A nanobody against a TIGR04076 family protein

The surface that the nanobody covers on this TIGR04076 family protein consists of a short stretch of strand and two neighbouring loops. Each loop contains proline, and the patch mixes acidic and basic side chains with exposed backbone groups.

Target sequence: MDKKGCSGAPKRHPLKMTVVKLTRAEEMFPELPEGCIENFEHVCPRFKLGQTFHIDENGNCREDFPCAWAWNDNYAVITTMQAGGHFCQKRAGVQYTCCTDGLRPVVFKVEWFDDTDLPATEAKEGK

Starting nanobody: EVQLVESGGGTVQPGGSLRLSCEVSGTIYRIFVSGWDRQAPGKQRELVATISSSGYLNYADSVKGRFAISRDKDKNTVYLEMNNLKPEDTAVYYCDVIASSRPGRDGYASWGQGTQVTVSS

The two are predicted to dock like this:
Amino acid sequence: MDKKGCSGAPKRHPLKMTVVKLTRAEEMFPELPEGCIENFEHVCPRFKLGQTFHIDENGNCREDFPCAWAWNDNYAVITTMQAGGHFCQKRAGVQYTCCTDGLRPVVFKVEWFDDTDLPATEAKEGK
Amino acid sequence: EVQLVESGGGTVQPGGSLRLSCEVSGTIYRIFVSGWDRQAPGKQRELVATISSSGYLNYADSVKGRFAISRDKDKNTVYLEMNNLKPEDTAVYYCDVIASSRPGRDGYASWGQGTQVTVSS
Repeated sequence: MDKKGCSGAPKRHPLKMTVVKLTRAEEMFPELPEGCIENFEHVCPRFKLGQTFHIDENGNCREDFPCAWAWNDNYAVITTMQAGGHFCQKRAGVQYTCCTDGLRPVVFKVEWFDDTDLPATEAKEGK
Repeated sequence: EVQLVESGGGTVQPGGSLRLSCEVSGTIYRIFVSGWDRQAPGKQRELVATISSSGYLNYADSVKGRFAISRDKDKNTVYLEMNNLKPEDTAVYYCDVIASSRPGRDGYASWGQGTQVTVSS
């Protein structure tokens, strides 16, 4: 819901979502659990450390996000923060979260993003 | 089955410019992110620049204002314009993509073999 559907609703925050850790399976387990395939990737191959995703005030980002599972895992955090919610144990506008991969989870930092420093878009379709 | 071929590397003097190109081929349904990493001898590989499917750009702080990433979607080619090059930019530059080969598949990272950039007097 990108506009006030209810009277007096606060503005939605754009967010920045940054990959801050790609865990290695060895960090989670000294020995890989039974059932891992022969060519198991010890680090998630779907994200790069430092990769940044911009989620606009309408919640648009899904087409840039390379893993549907991780998107779904984080959707509640994303929508809560966009609506101005915060989590009591951290300062407002910051949350650390992760995907539910039990072998080598990817850790994200999610922040309110004031878009004064919004990255330029591709020149053909830029601002 | 994605293949990446980098070109455009070489040796230049400090202050010089280079343009790297990366042709992406193979079975590609969707590219979520294209980018460039680099690795200098004895250093860890670092992200240099990325361009997302929707066109958002991200740069390492060390190259902001000097490097520009772009792409040609019709040719599946990714470019890195490098200006005002410094000796500390000396590294092997790797093109990478996070792409899927068919609908409904998540992205998977692929890298090229790299192209050498050397900045020396």

Residues are numbered sequentially along each chain, without an antibody numbering scheme. All structures and binding outcomes here are computational estimates, and none has been measured. In the starting model, the binder's CDR1 lies against target E63, F65 and P66, CDR2 meets target T52, H54 and D64, and CDR3 spans target P45 to K48 and P66 to A68. This design is the first running best, and each variant is made from, and compared with, the running best of the moment.

1. V33->T + S54->R ranks better than the start. In CDR1, valine only grazes target Q51 and D64, whereas the similarly sized threonine has a hydroxyl that hydrogen bonds to Q51. In CDR2, arginine gives up the serine's side-chain hydrogen bond to target D64 but keeps the backbone one, and reaches further to form a salt bridge with target D56 and a hydrogen bond to the backbone of N60. A long cation plausibly suits this acidic patch, although either mutation could account for the gain. Both are carried forward.

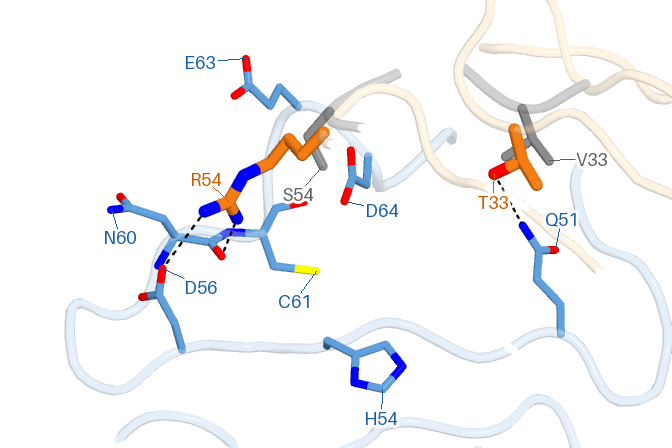
V33->T + S54->R near target Q51, D56, N60 and D64, with old side chains in gray, new ones in orange and target residues in blue. Each close-up shows one of several predicted models, with close polar atoms joined by dashes; the description keeps to bonds found in a majority of the models.

2. F32->W + I98->Y scores far below the running best, and no reliable bound arrangement emerges. Binder F32 in CDR1 ordinarily rests on target F65 and P66, while I98 in CDR3 lies against R46, K48 and P66. Both replacements are bulkier and may crowd the same proline, but their effects cannot be separated.

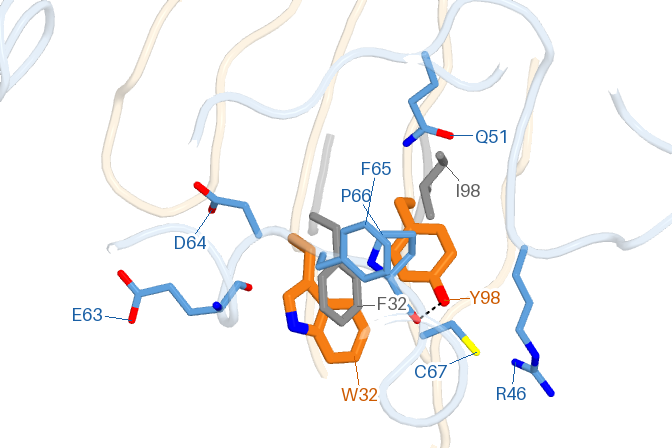
F32->W + I98->Y with target R46, F65 and P66.

3. G107->Y ranks far worse. This CDR3 glycine uses its backbone to hydrogen bond to target R46 and to the backbone of P66, linking the two target loops. With tyrosine the complex cannot be modelled with confidence, which suggests that so close an approach leaves no room for a ring.

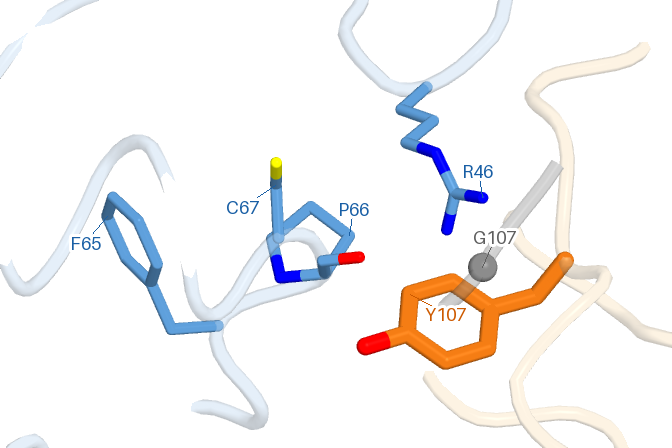
G107->Y beside target R46, F65, P66 and C67.

4. With G35->A + I98->V, the modelled interface deteriorates sharply. Binder G35 in CDR1 only brushes target K48, and alanine adds a methyl group there, while valine removes one from the side chain lying against target R46, K48 and P66. The changes are small, yet the binder's placement becomes uncertain, and neither can be singled out as the cause.

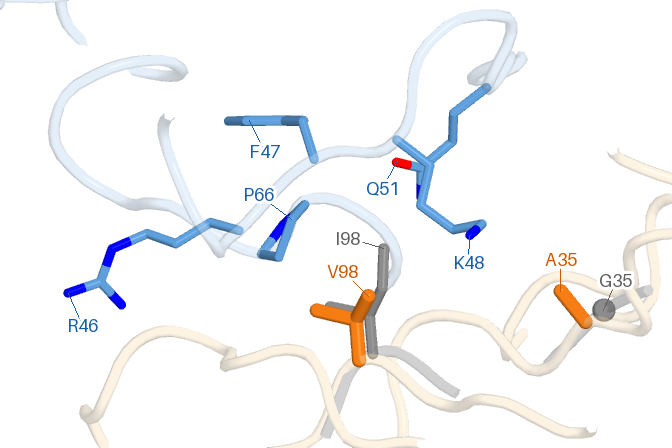
G35->A + I98->V with target R46, K48 and P66.

5. I98->M is predicted to weaken binding greatly. Methionine still touches target R46 and P66, but exchanges K48 for F47. Elsewhere, binder L47 leaves target G50, binder L57 leaves target A120, and the salt bridge from binder R71 to target E122 disappears. Hydrophobicity alone seems insufficient here: the branched shape of isoleucine may help seat the whole nanobody.

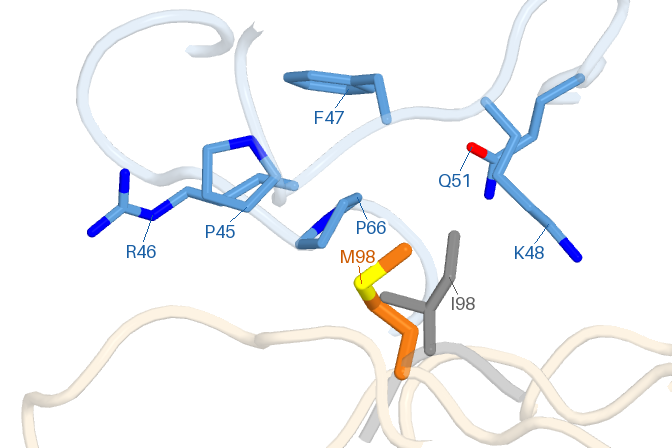
I98->M among target R46, F47, K48 and P66.

6. G107->R scores far below the running best and yields no trustworthy complex. Arginine is flexible, but it still puts a long side chain where the glycine backbone meets target R46 and P66. Its charge may also be unwelcome so near the target's arginine.

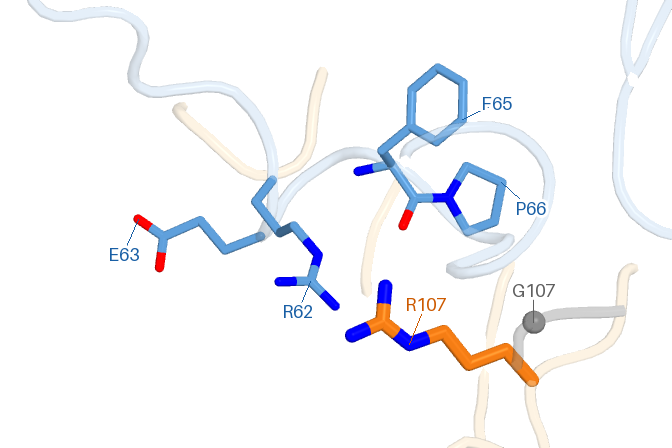
G107->R laid onto the earlier design's pose, near target R62, E63, F65 and P66.

7. G107->A ranks worse. Alanine keeps the backbone hydrogen bond to target R46 but replaces the one to P66 with a packing contact, and neighbouring binder D106 loses its own contact with P66. Even a methyl group appears to disturb the fit of this loop, though less severely than the larger side chains.

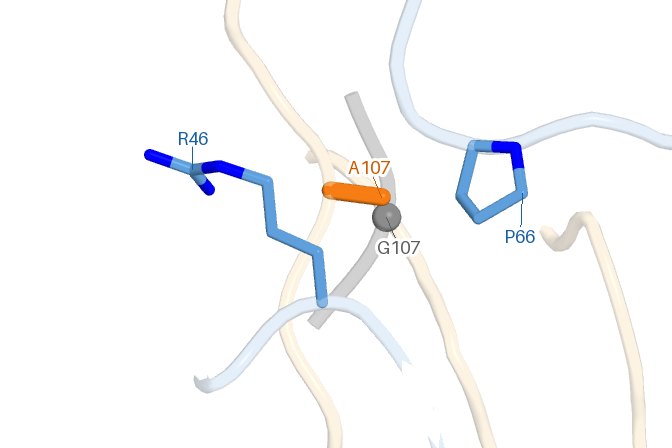
G107->A beside target R46 and P66.

8. F32->I makes the modelled interface deteriorate badly. Isoleucine retains target P66 and touches D64, but loses F65. Further away, binder Y56, L57 and R71 lose contacts with target P119, A120 and E122, respectively. A flat aromatic ring probably fits the phenylalanine and proline surface in a way that a branched aliphatic group cannot.

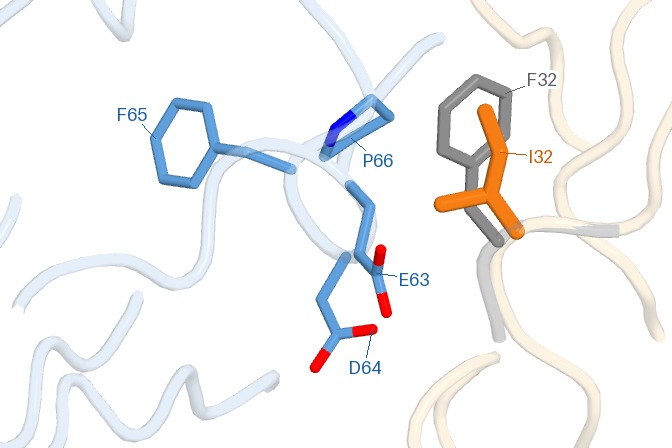
F32->I with target D64, F65 and P66.

9. G107->E ranks far below the running best. A glutamate might in principle pair with target R46, but no dependable pose is found. Since both charges fare poorly in place of this glycine, space or backbone geometry is the likelier constraint.

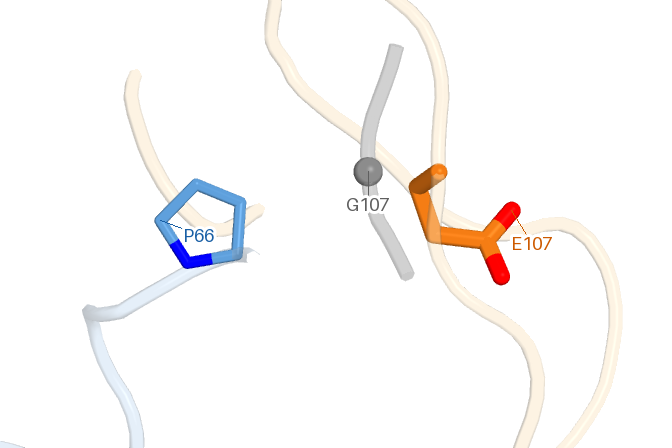
G107->E next to target P66.

10. N58->S + I98->L is expected to weaken binding considerably, and the binder's position is left unresolved. Binder N58 in CDR2 packs and hydrogen bonds against target T52, which the shorter serine may not reach. Leucine keeps the volume of I98 but moves its branch point. The result fits a need for isoleucine's shape, although the paired mutation prevents a firm assignment.

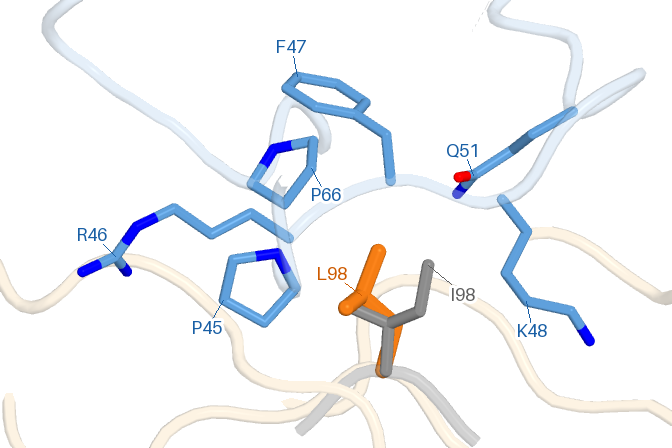
I98->L among target R46, F47, K48 and P66.

11. G107->D scores far below the running best. Aspartate is shorter than glutamate, yet it too gives no credible complex. Shortening the acid apparently does not restore the close backbone approach to target R46 and P66.

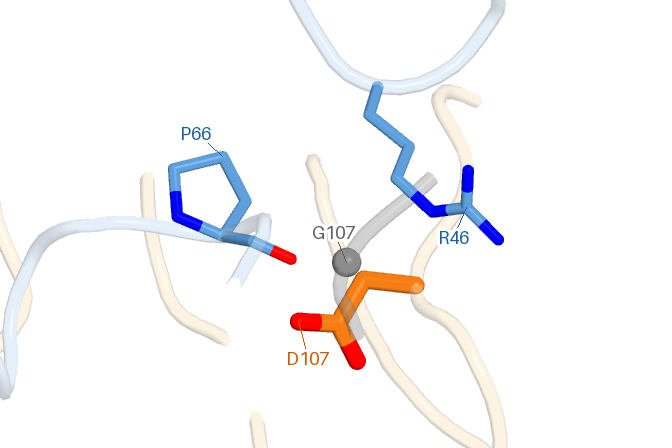
G107->D near target R46 and P66.

12. R54->V + G107->F ranks far worse, with no convincing bound model. Valine cannot reproduce the salt bridge from binder R54 to target D56 or its hydrogen bond to the N60 backbone. Phenylalanine meanwhile puts a ring in place of the glycine. The earlier results at binder position 107 could explain the loss by themselves, so little is learned about position 54.

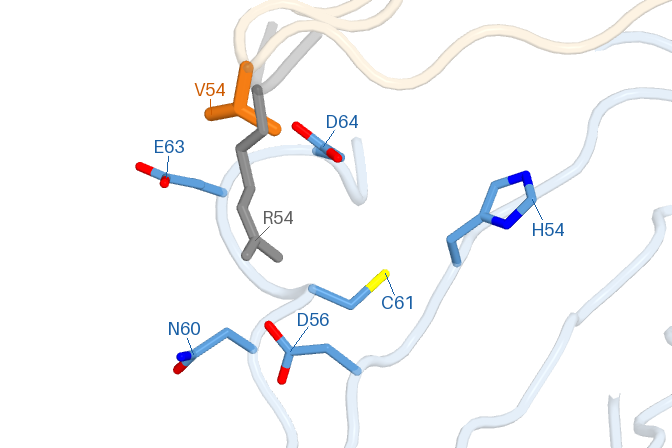
R54->V laid onto the earlier design's pose, with target D56, N60, E63 and D64.

13. G35->E + G55->W causes a steep deterioration in the modelled interface. Binder G35 makes only glancing contact with target K48, as does G55 in CDR2 with target A120. Such light contact need not mean spare room, since glycine may be needed for close packing or for the shape of a turn. The resulting pose is too uncertain to show which mutation matters.

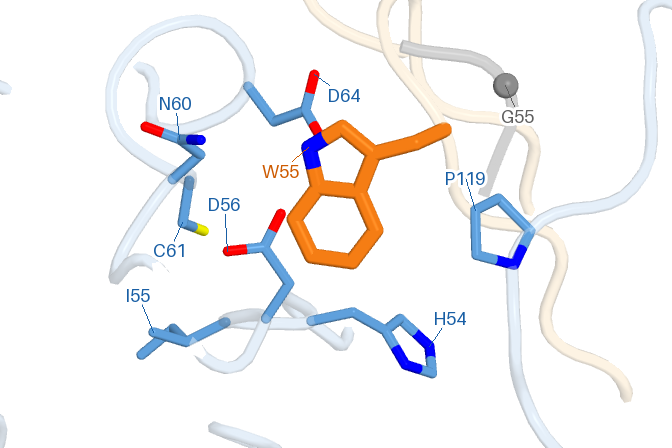
G55->W laid onto the earlier design's pose, near target H54, D56 and P119.

14. S53->R + N58->D scores above the running best. Arginine keeps the backbone hydrogen bond to target D64 and adds packing on E63, while binder R30 loses its contacts with that glutamate. Aspartate still lies against target T52, but hydrogen bonds to target H54 instead and packs on it too. More positive charge near the acidic residues and a carboxylate beside the histidine are both plausible benefits, and neither is tested alone. The pair joins the running best.

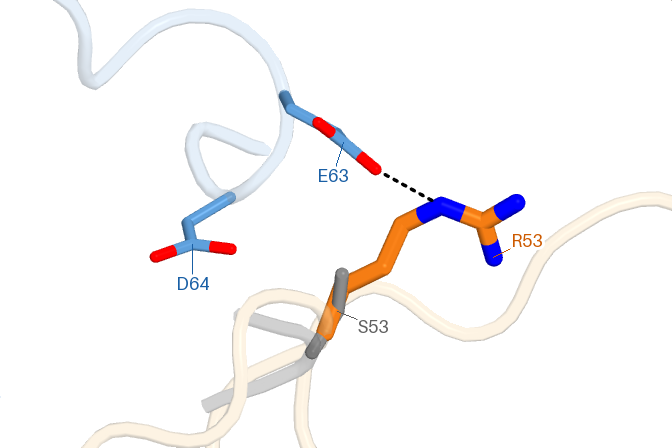
S53->R beside target E63 and D64.

15. S52->D is predicted to weaken binding substantially. The serine in CDR2 packs against target D64 and hydrogen bonds to it, whereas aspartate loses both interactions and merely skims target H54. Binder R53 gains a salt bridge to D64 but loses its backbone bond there and its packing on E63, and binder R54 leaves target C61. Replacing a hydrogen-bond donor with a like charge probably pushes the loop out of register.

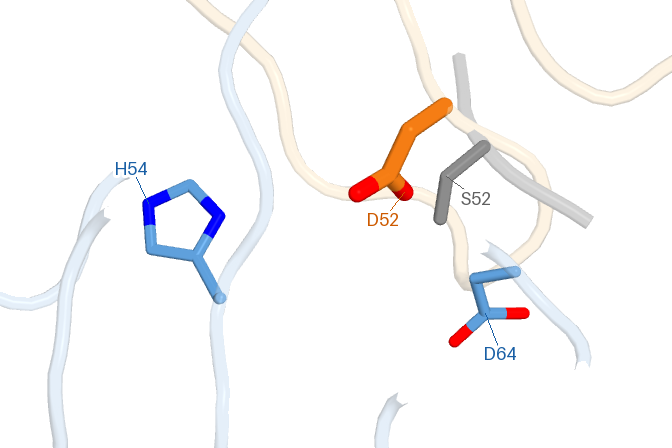
S52->D with target H54 and D64.

16. G107->D, now made on the updated running best, again ranks far worse. This time a pose is obtained, in which aspartate touches target R46 but both of the glycine's backbone hydrogen bonds are gone. Binder D106 also loses target P66, C67 and A68. A new hydrogen bond from binder D58 to target T52 does not compensate, supporting the idea that a side chain here displaces CDR3.

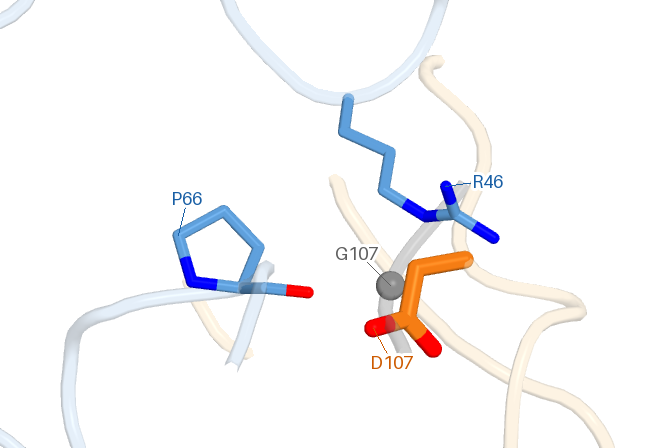
G107->D with target R46 and P66.

17. Y108->F leaves the ranking about level. Removing the hydroxyl from this CDR3 residue costs the hydrogen bond to target E41, while the ring stays on target P45. That bond therefore seems to contribute little, perhaps because water competes for it. The running best keeps tyrosine.

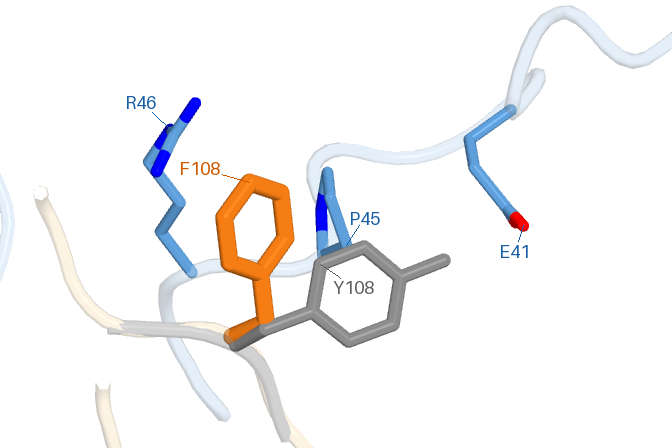
Y108->F near target E41, P45 and R46.

18. A109->I is predicted to strengthen binding. The CDR3 backbone keeps its hydrogen bond to the backbone of target P45, and the larger side chain adds packing on P45 and K48. Isoleucine probably covers nonpolar surface on the proline ring and lysine stem that alanine leaves open. The mutation is retained.

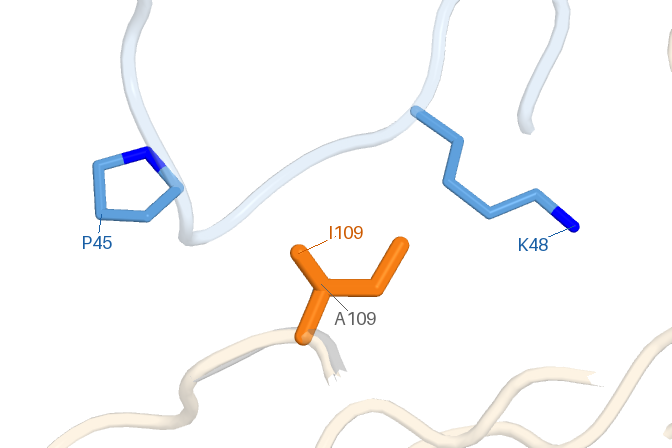
A109->I against target P45 and K48.

The best design overall carries V33->T + S53->R + S54->R + N58->D + A109->I. It ranks far above the start, and its interface is predicted with confidence.

Final nanobody: EVQLVESGGGTVQPGGSLRLSCEVSGTIYRIFTSGWDRQAPGKQRELVATISRRGYLDYADSVKGRFAISRDKDKNTVYLEMNNLKPEDTAVYYCDVIASSRPGRDGYISWGQGTQVTVSS

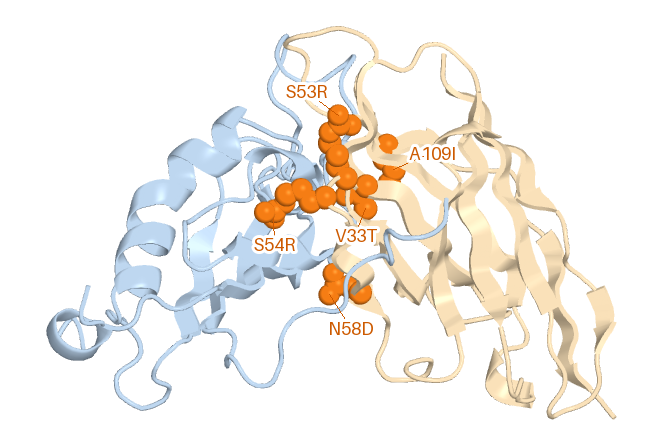
The final complex, with the target in pale blue, the binder in pale orange and side chains that differ from the start as orange spheres.

The predictions favor a binder that fits closely around target R46, F65 and P66, with phenylalanine at binder position 32, isoleucine at 98 and glycine at 107. Beside this core, they favor an isoleucine at binder 109 to cover target P45 and K48, and accept either tyrosine or phenylalanine at 108. Binder D37 and D96 form salt bridges with target K48 in the final model, though neither was varied.

At the acidic patch of target E63 and D64, the models favor a small hydroxyl at binder 52, followed by arginines at 53 and 54, the latter ending up paired with D64. Along the target strand, binder T33 and D58 supply polar partners for Q51 and H54. These arginines, T33 and D58 are supported only by paired mutations. The changes to avoid are any side chain at binder 107, an acid at 52 and reshaped hydrophobic groups at 32 or 98, with more tentative evidence against replacing the glycines at 35 and 55.